Q: What surface of the target, a DUF6036 domain-containing protein from Aquificaceae, does this nanobody cover?

A: A patch of helices, strands and loops that mixes hydrophobic and charged side chains. All structures and binding effects here are computed, not measured.

Q: These are the sequences, each numbered sequentially rather than by an antibody scheme.

Target: MRHIYEELAKSLAERNLRARIIAVGRSALELYGIEAQYTQDIDFELIADEEVWNEIGRLIEGLGVRADYGEDFDRWSVVPMPKGYRERVECVIKFGDVEICVLDPVDYVIAKLRRGTAEDEMDAQAVMRKFNLSREDIEERLKLVKPVKDVEFFLFKKRMESFLSGAS

Starting binder: QVQLVESGGGLVQPGGSLRLSCAASGSSYKIRTMGWYRQAPGEQRESVASMSLLGVAEYADSVKGRFTISRDNAKNTVALQMNSLKPEDTAVYYCHARYLRGSSYEDYWGQGTQVTVSS

Here is the predicted structure of the unmutated complex.
Amino acid sequence: MRHIYEELAKSLAERNLRARIIAVGRSALELYGIEAQYTQDIDFELIADEEVWNEIGRLIEGLGVRADYGEDFDRWSVVPMPKGYRERVECVIKFGDVEICVLDPVDYVIAKLRRGTAEDEMDAQAVMRKFNLSREDIEERLKLVKPVKDVEFFLFKKRMESFLSGAS
Amino acid sequence: QVQLVESGGGLVQPGGSLRLSCAASGSSYKIRTMGWYRQAPGEQRESVASMSLLGVAEYADSVKGRFTISRDNAKNTVALQMNSLKPEDTAVYYCHARYLRGSSYEDYWGQGTQVTVSS
Repeated sequence: MRHIYEELAKSLAERNLRARIIAVGRSALELYGIEAQYTQDIDFELIADEEVWNEIGRLIEGLGVRADYGEDFDRWSVVPMPKGYRERVECVIKFGDVEICVLDPVDYVIAKLRRGTAEDEMDAQAVMRKFNLSREDIEERLKLVKPVKDVEFFLFKKRMESFLSGAS
Repeated sequence: QVQLVESGGGLVQPGGSLRLSCAASGSSYKIRTMGWYRQAPGEQRESVASMSLLGVAEYADSVKGRFTISRDNAKNTVALQMNSLKPEDTAVYYCHARYLRGSSYEDYWGQGTQVTVSS
């Protein structure tokens, strides 16, 4: 999947477009240096002007992958991302004015637990191991997740407690 | 307080090689960037090479192609392989780490190790 992000960034840069792509999901695992099962899906936050939004769907279709993307992470859950997550990203691929970035590893773990399927927990655990993340690292970042009045936030807290205890 | 322990400096002839190593104490996740700076007598300290937690490396133009930085997050170590050394590489080399403490960053420095390239 790294090559798909590279080709997308090259195509945008060849058109003199400016964009930041914050890769998430399973396809982002290779950008962390984690070997992952094959996928043909990419998921990302797109930070760009209207010109990129008008072009990117066609470029993605030409790459033969499925994509789920939007302006922010509210697209995927009512549970907010930790405050300041955009400032903690690291950009790992760059062509011209186009950057492919990943979430900080702790923010990635939190993002996966917002939905928290068994596969999401496996991906989160792989990141926990790769970066030797502690329970304390996660708990400190959770203080930046704004509570919301919604059953999904309660369920998120329950999943996170279970995940950190090693029961997942 | 993060402690940085350097090794590997010395005297070498032009065209020779040296490998610098540095180990950091503390949480590997919180060490965001590790790298090397150098300072020759009468000059300002300058960046040589750095590597992020995710393995993104940056090099000074003067060392590209000759120096290679590597990082082992499990051991909190960074190494600098210096090949094709020139007299102008002579300097004190300092290990550097940028550490995440709470919501802010702190910079930590090693004691420095002398690299001398001379016939």

The binder's S28, in CDR1, makes no steady contact. Is binding predicted to be worse after S28R?

A: No, about the same, so the starting design remains the incumbent. The arginine hydrogen-bonds to the backbone of target K130 and lies against F131, with no evident benefit.

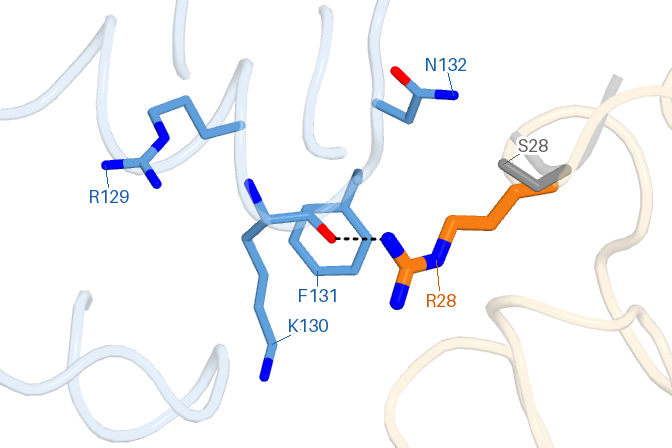
S28R near target K130 and F131, with the old side chain gray, the new one orange and target residues blue. Only one of the repeated predictions is pictured each time, with dashes for its possible hydrogen bonds; the discussion ignores those that don't recur across predictions.

Q: In CDR2, S52 hydrogen-bonds to target E90, L54 nestles against target Y32, E90 and F131, and V56 touches target V92. How does S52E, L54Y, V56I fare against the incumbent?

A: Far worse, with no reliable pose predicted. Glutamate may repel E90 and tyrosine may crowd the site, but the changes cannot be separated.

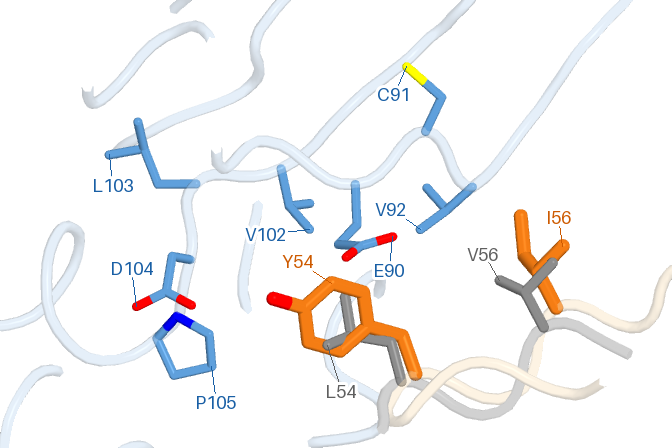
L54Y and V56I near target E90, V92 and V102.

Q: Is the binder improved by L54Q alone, at that contact with target Y32, E90 and F131?

A: It appears not; predicted binding worsens sharply, and no convincing pose emerges. A polar amide probably suits these aromatic neighbours poorly.

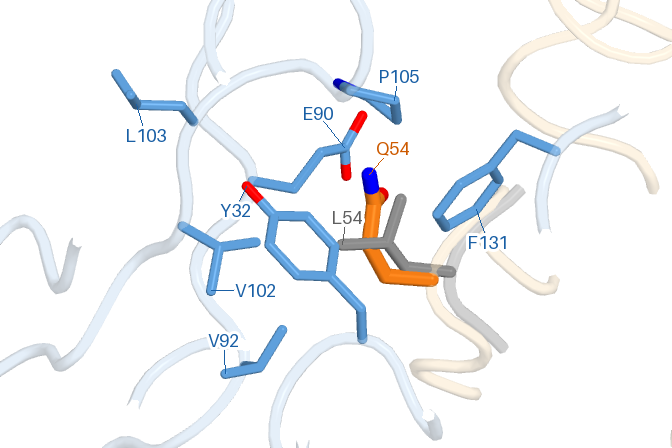
L54Q near target Y32, E90 and F131.

Q: Y29, in CDR1, hydrogen-bonds to target D104 and R141 and rests against V106, L133 and D137. Is predicted binding worse after Y29L, with S52K and V56I at the E90 and V92 contacts?

A: Yes, it is worse. The pose shifts: L29 meets target F131, K52 touches E90 without the hydrogen bond, and I56 stays on V92. Losing the tyrosine's bonds may contribute.

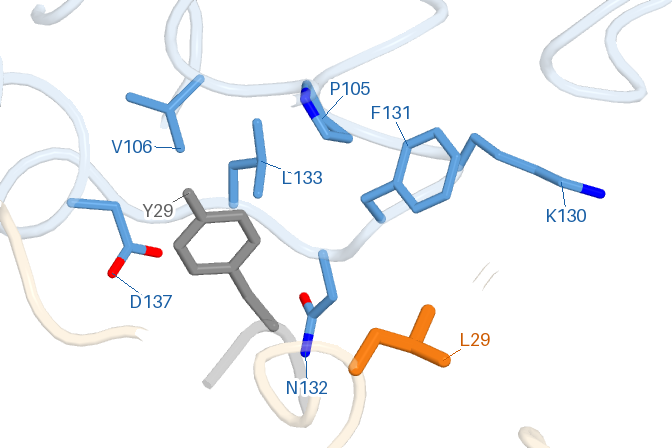
Y29L near target V106, F131 and L133.

Q: L53, in CDR2, leans on target F131. How does L53N fare?

A: Worse, by prediction. Asparagine only grazes target E90 and F131, suggesting that the ring needs a hydrophobic partner.

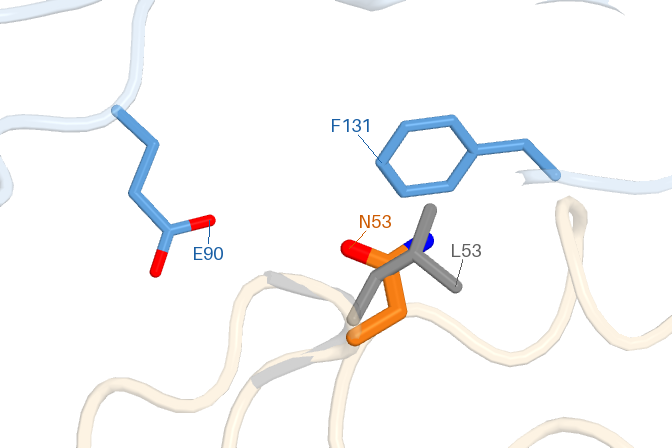
L53N near target E90 and F131.

Q: The binder's R32, in CDR1, forms a salt bridge with target D104. Does R32N help, with L54T and V56Y at the aromatic patch and target V92?

A: It appears not; the prediction is far worse, without a dependable pose. Losing either the charge or the leucine's packing could matter, as could the added bulk at 56.

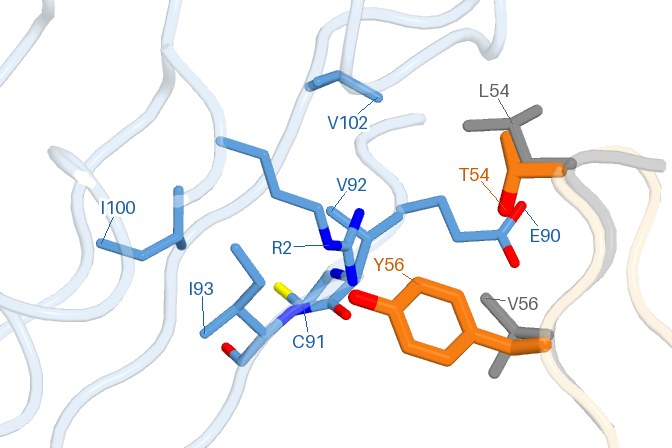
L54T and V56Y, laid onto the incumbent's pose, near target E90, V92 and V102.

Q: L100, in CDR3, just brushes target R141. Is predicted binding worse after L100W, with Y29F and L53M at the D104/R141 and F131 contacts?

A: Yes, far worse, and the binder finds no credible placement. Phenylalanine lacks the tyrosine's hydrogen-bonding hydroxyl, though either other change could be responsible.

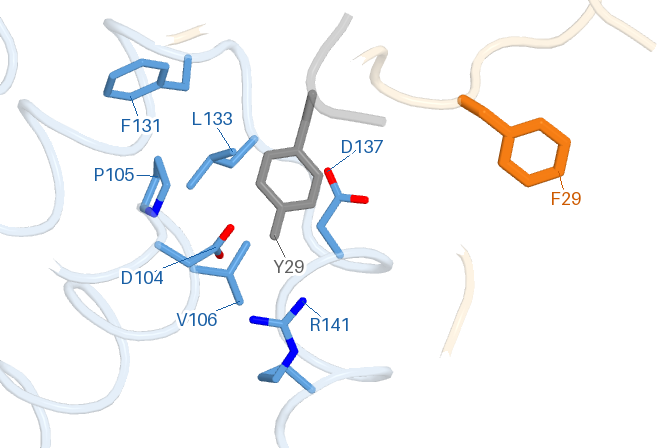
Y29F, laid onto the incumbent's pose, near target D104, V106 and R141.

Q: How does R32G, L53S, V56I fare, altering the contacts with target D104, F131 and V92?

A: Far worse, with no trustworthy pose modelled. Removing a salt bridge and a hydrophobic contact together may leave too little grip.

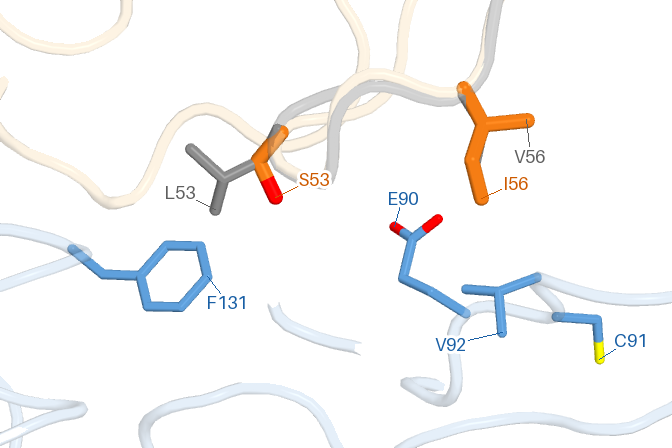
V56I and L53S near target V92 and F131.

Q: Does Y29L alone, replacing the partner of target D104 and R141, improve the binder?

A: It appears not; predicted binding drops steeply, with no reliable pose. Leucine offers neither ring nor hydroxyl, which likely matters. Why it did less harm alongside S52K and V56I is unclear.

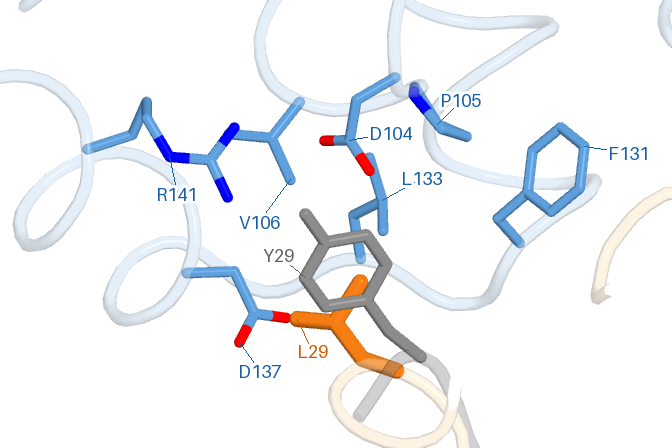
Y29L near target D104, L133 and R141.

Q: Is predicted binding worse after S52R, which replaces the serine bonded to target E90?

A: No, about the same, and the incumbent stays. Arginine lies against E90 without a salt bridge, while binder L54 gains target V92. That packing may offset the lost hydrogen bond.

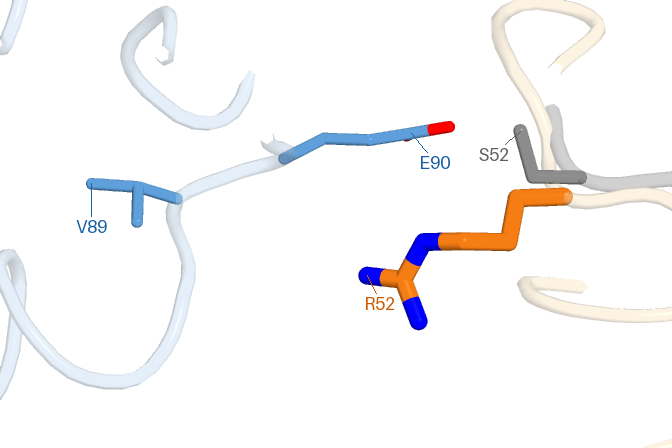
S52R near target V89 and E90.

Q: The binder's S104, in CDR3, has no steady contact. How does S104D fare, with S52N and V56R at the E90 and V92 contacts?

A: Better, by prediction, so all three carry forward in a new incumbent. N52 hydrogen-bonds to target E90 and the backbone of C91, R56 touches V92 and K94, and the binder's new aspartate has no steady partner. Binder R32 adds a salt bridge to E90, L53 reaches target P105 and L54 reaches V92. This richer network may explain the gain, though no change is isolated.

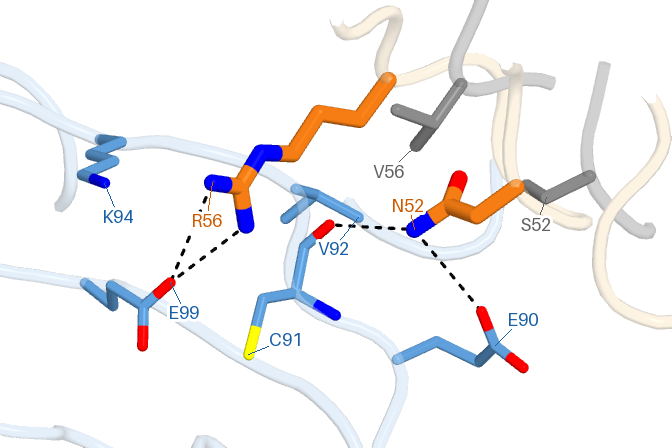
V56R and S52N near target E90, C91, V92 and K94.

Q: Binder K30 now grazes target D137, S103 grazes target L144, and N52 bonds to E90 and C91. Does K30R, N52T, S103R improve things?

A: It appears not; predicted binding is far worse. R30 forms salt bridges with target D137 and E140, and R103 finds no steady partner. T52 keeps E90 but loses C91, and the contacts just gained by R32, L53 and L54 disappear, perhaps outweighing the new bridges.

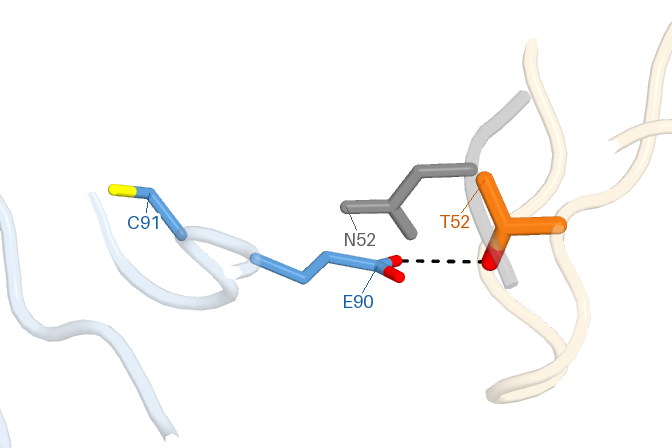
N52T near target E90 and C91.

Q: N52 holds target E90 and C91, L54 the aromatic patch, and R56 target V92 and K94. Is predicted binding worse after N52T, L54F, R56I?

A: Yes, far worse. The pose shifts, T52 loses steady contact and I56 keeps only V92. F54 reaches target V102 and P105, while L53 loses P105. The larger ring may displace the loop, though threonine is also suspect.

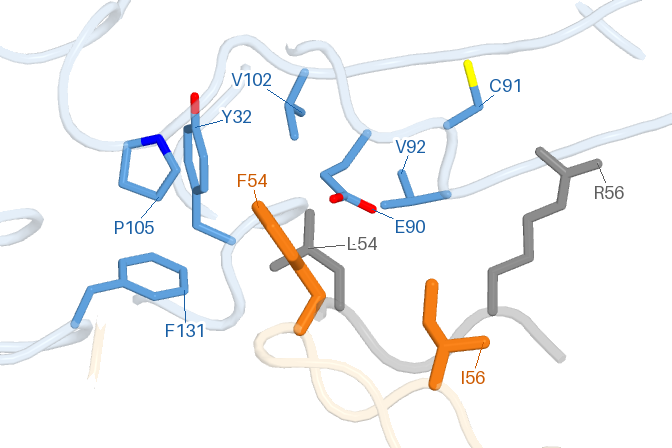
L54F and R56I near target Y32, V92, P105 and F131.

Q: L100 only skims target D104 and R141. How does L100F fare?

A: Far worse, in the prediction. Phenylalanine barely reaches target E87, and such faint contacts do not explain the drop.

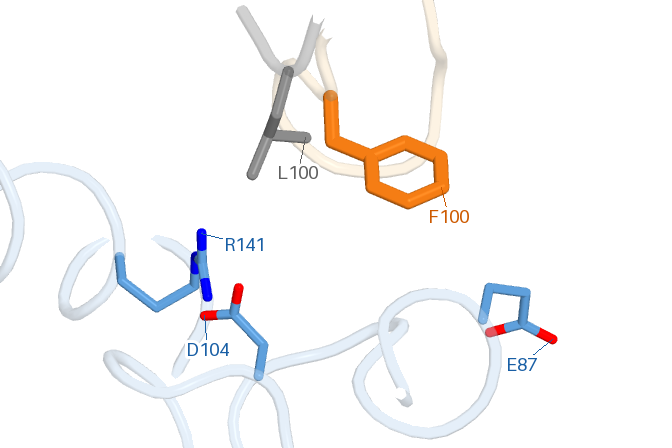
L100F near target E87, D104 and R141.

Q: Does Y29K improve on the tyrosine that bonds to target D104 and R141 and lies along P105, V106 and L133?

A: It appears not; predicted binding worsens. Lysine touches target N132 instead, and binder R32 loses its bridge to E90. A flexible charged chain apparently cannot replace the ring and hydroxyl.

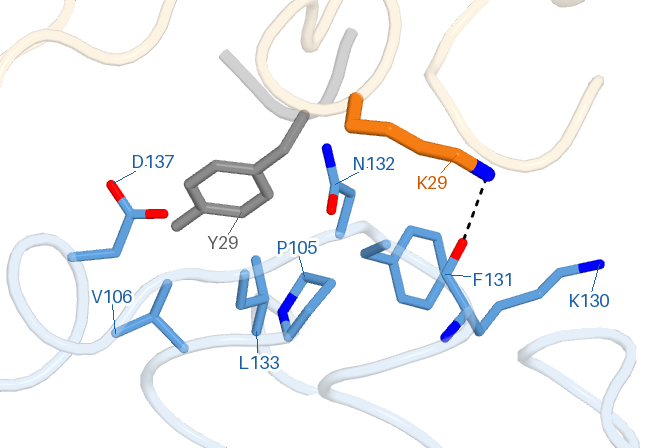
Y29K near target V106, N132 and L133.

Q: R56 rests against target V92 and K94. Is predicted binding worse after R56A?

A: No, it is better, and the change is kept. Alanine still touches V92, and removing a positive charge beside K94 may relieve repulsion.

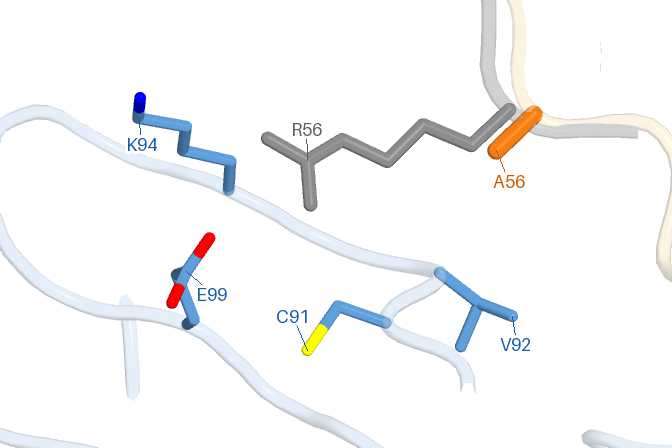
R56A near target V92 and K94.

Q: Which design is best overall?

A: This last one, carrying S52N, V56A and S104D. It is predicted to bind better than the start, with moderate confidence in its interface.

Final binder: QVQLVESGGGLVQPGGSLRLSCAASGSSYKIRTMGWYRQAPGEQRESVASMNLLGAAEYADSVKGRFTISRDNAKNTVALQMNSLKPEDTAVYYCHARYLRGSDYEDYWGQGTQVTVSS

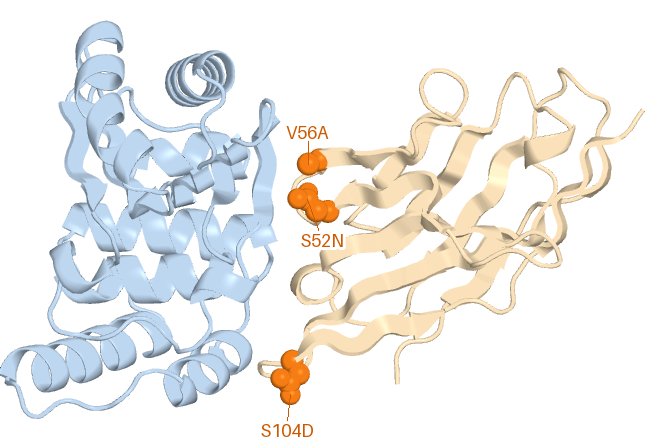
The final complex, target pale blue and binder pale orange, with side chains that differ from the start as orange spheres.

Q: What does this target want from a binder?

A: The predictions favor tyrosine at binder position 29, bonding to target D104 and R141, and leucines at 53 and 54 against the hydrophobic patch around target F131. They favor alanine over arginine at 56, beside target V92 and K94. Asparagine at 52, bonding to target E90 and C91, and arginine at 32, bridging to E90 and D104, also look useful, though neither is tested alone.

They disfavor leucine or lysine at 29, polar amides at 53 and 54, and phenylalanine at 100. Extra contacts alone, such as arginine makes at 28, need not bring a predicted gain.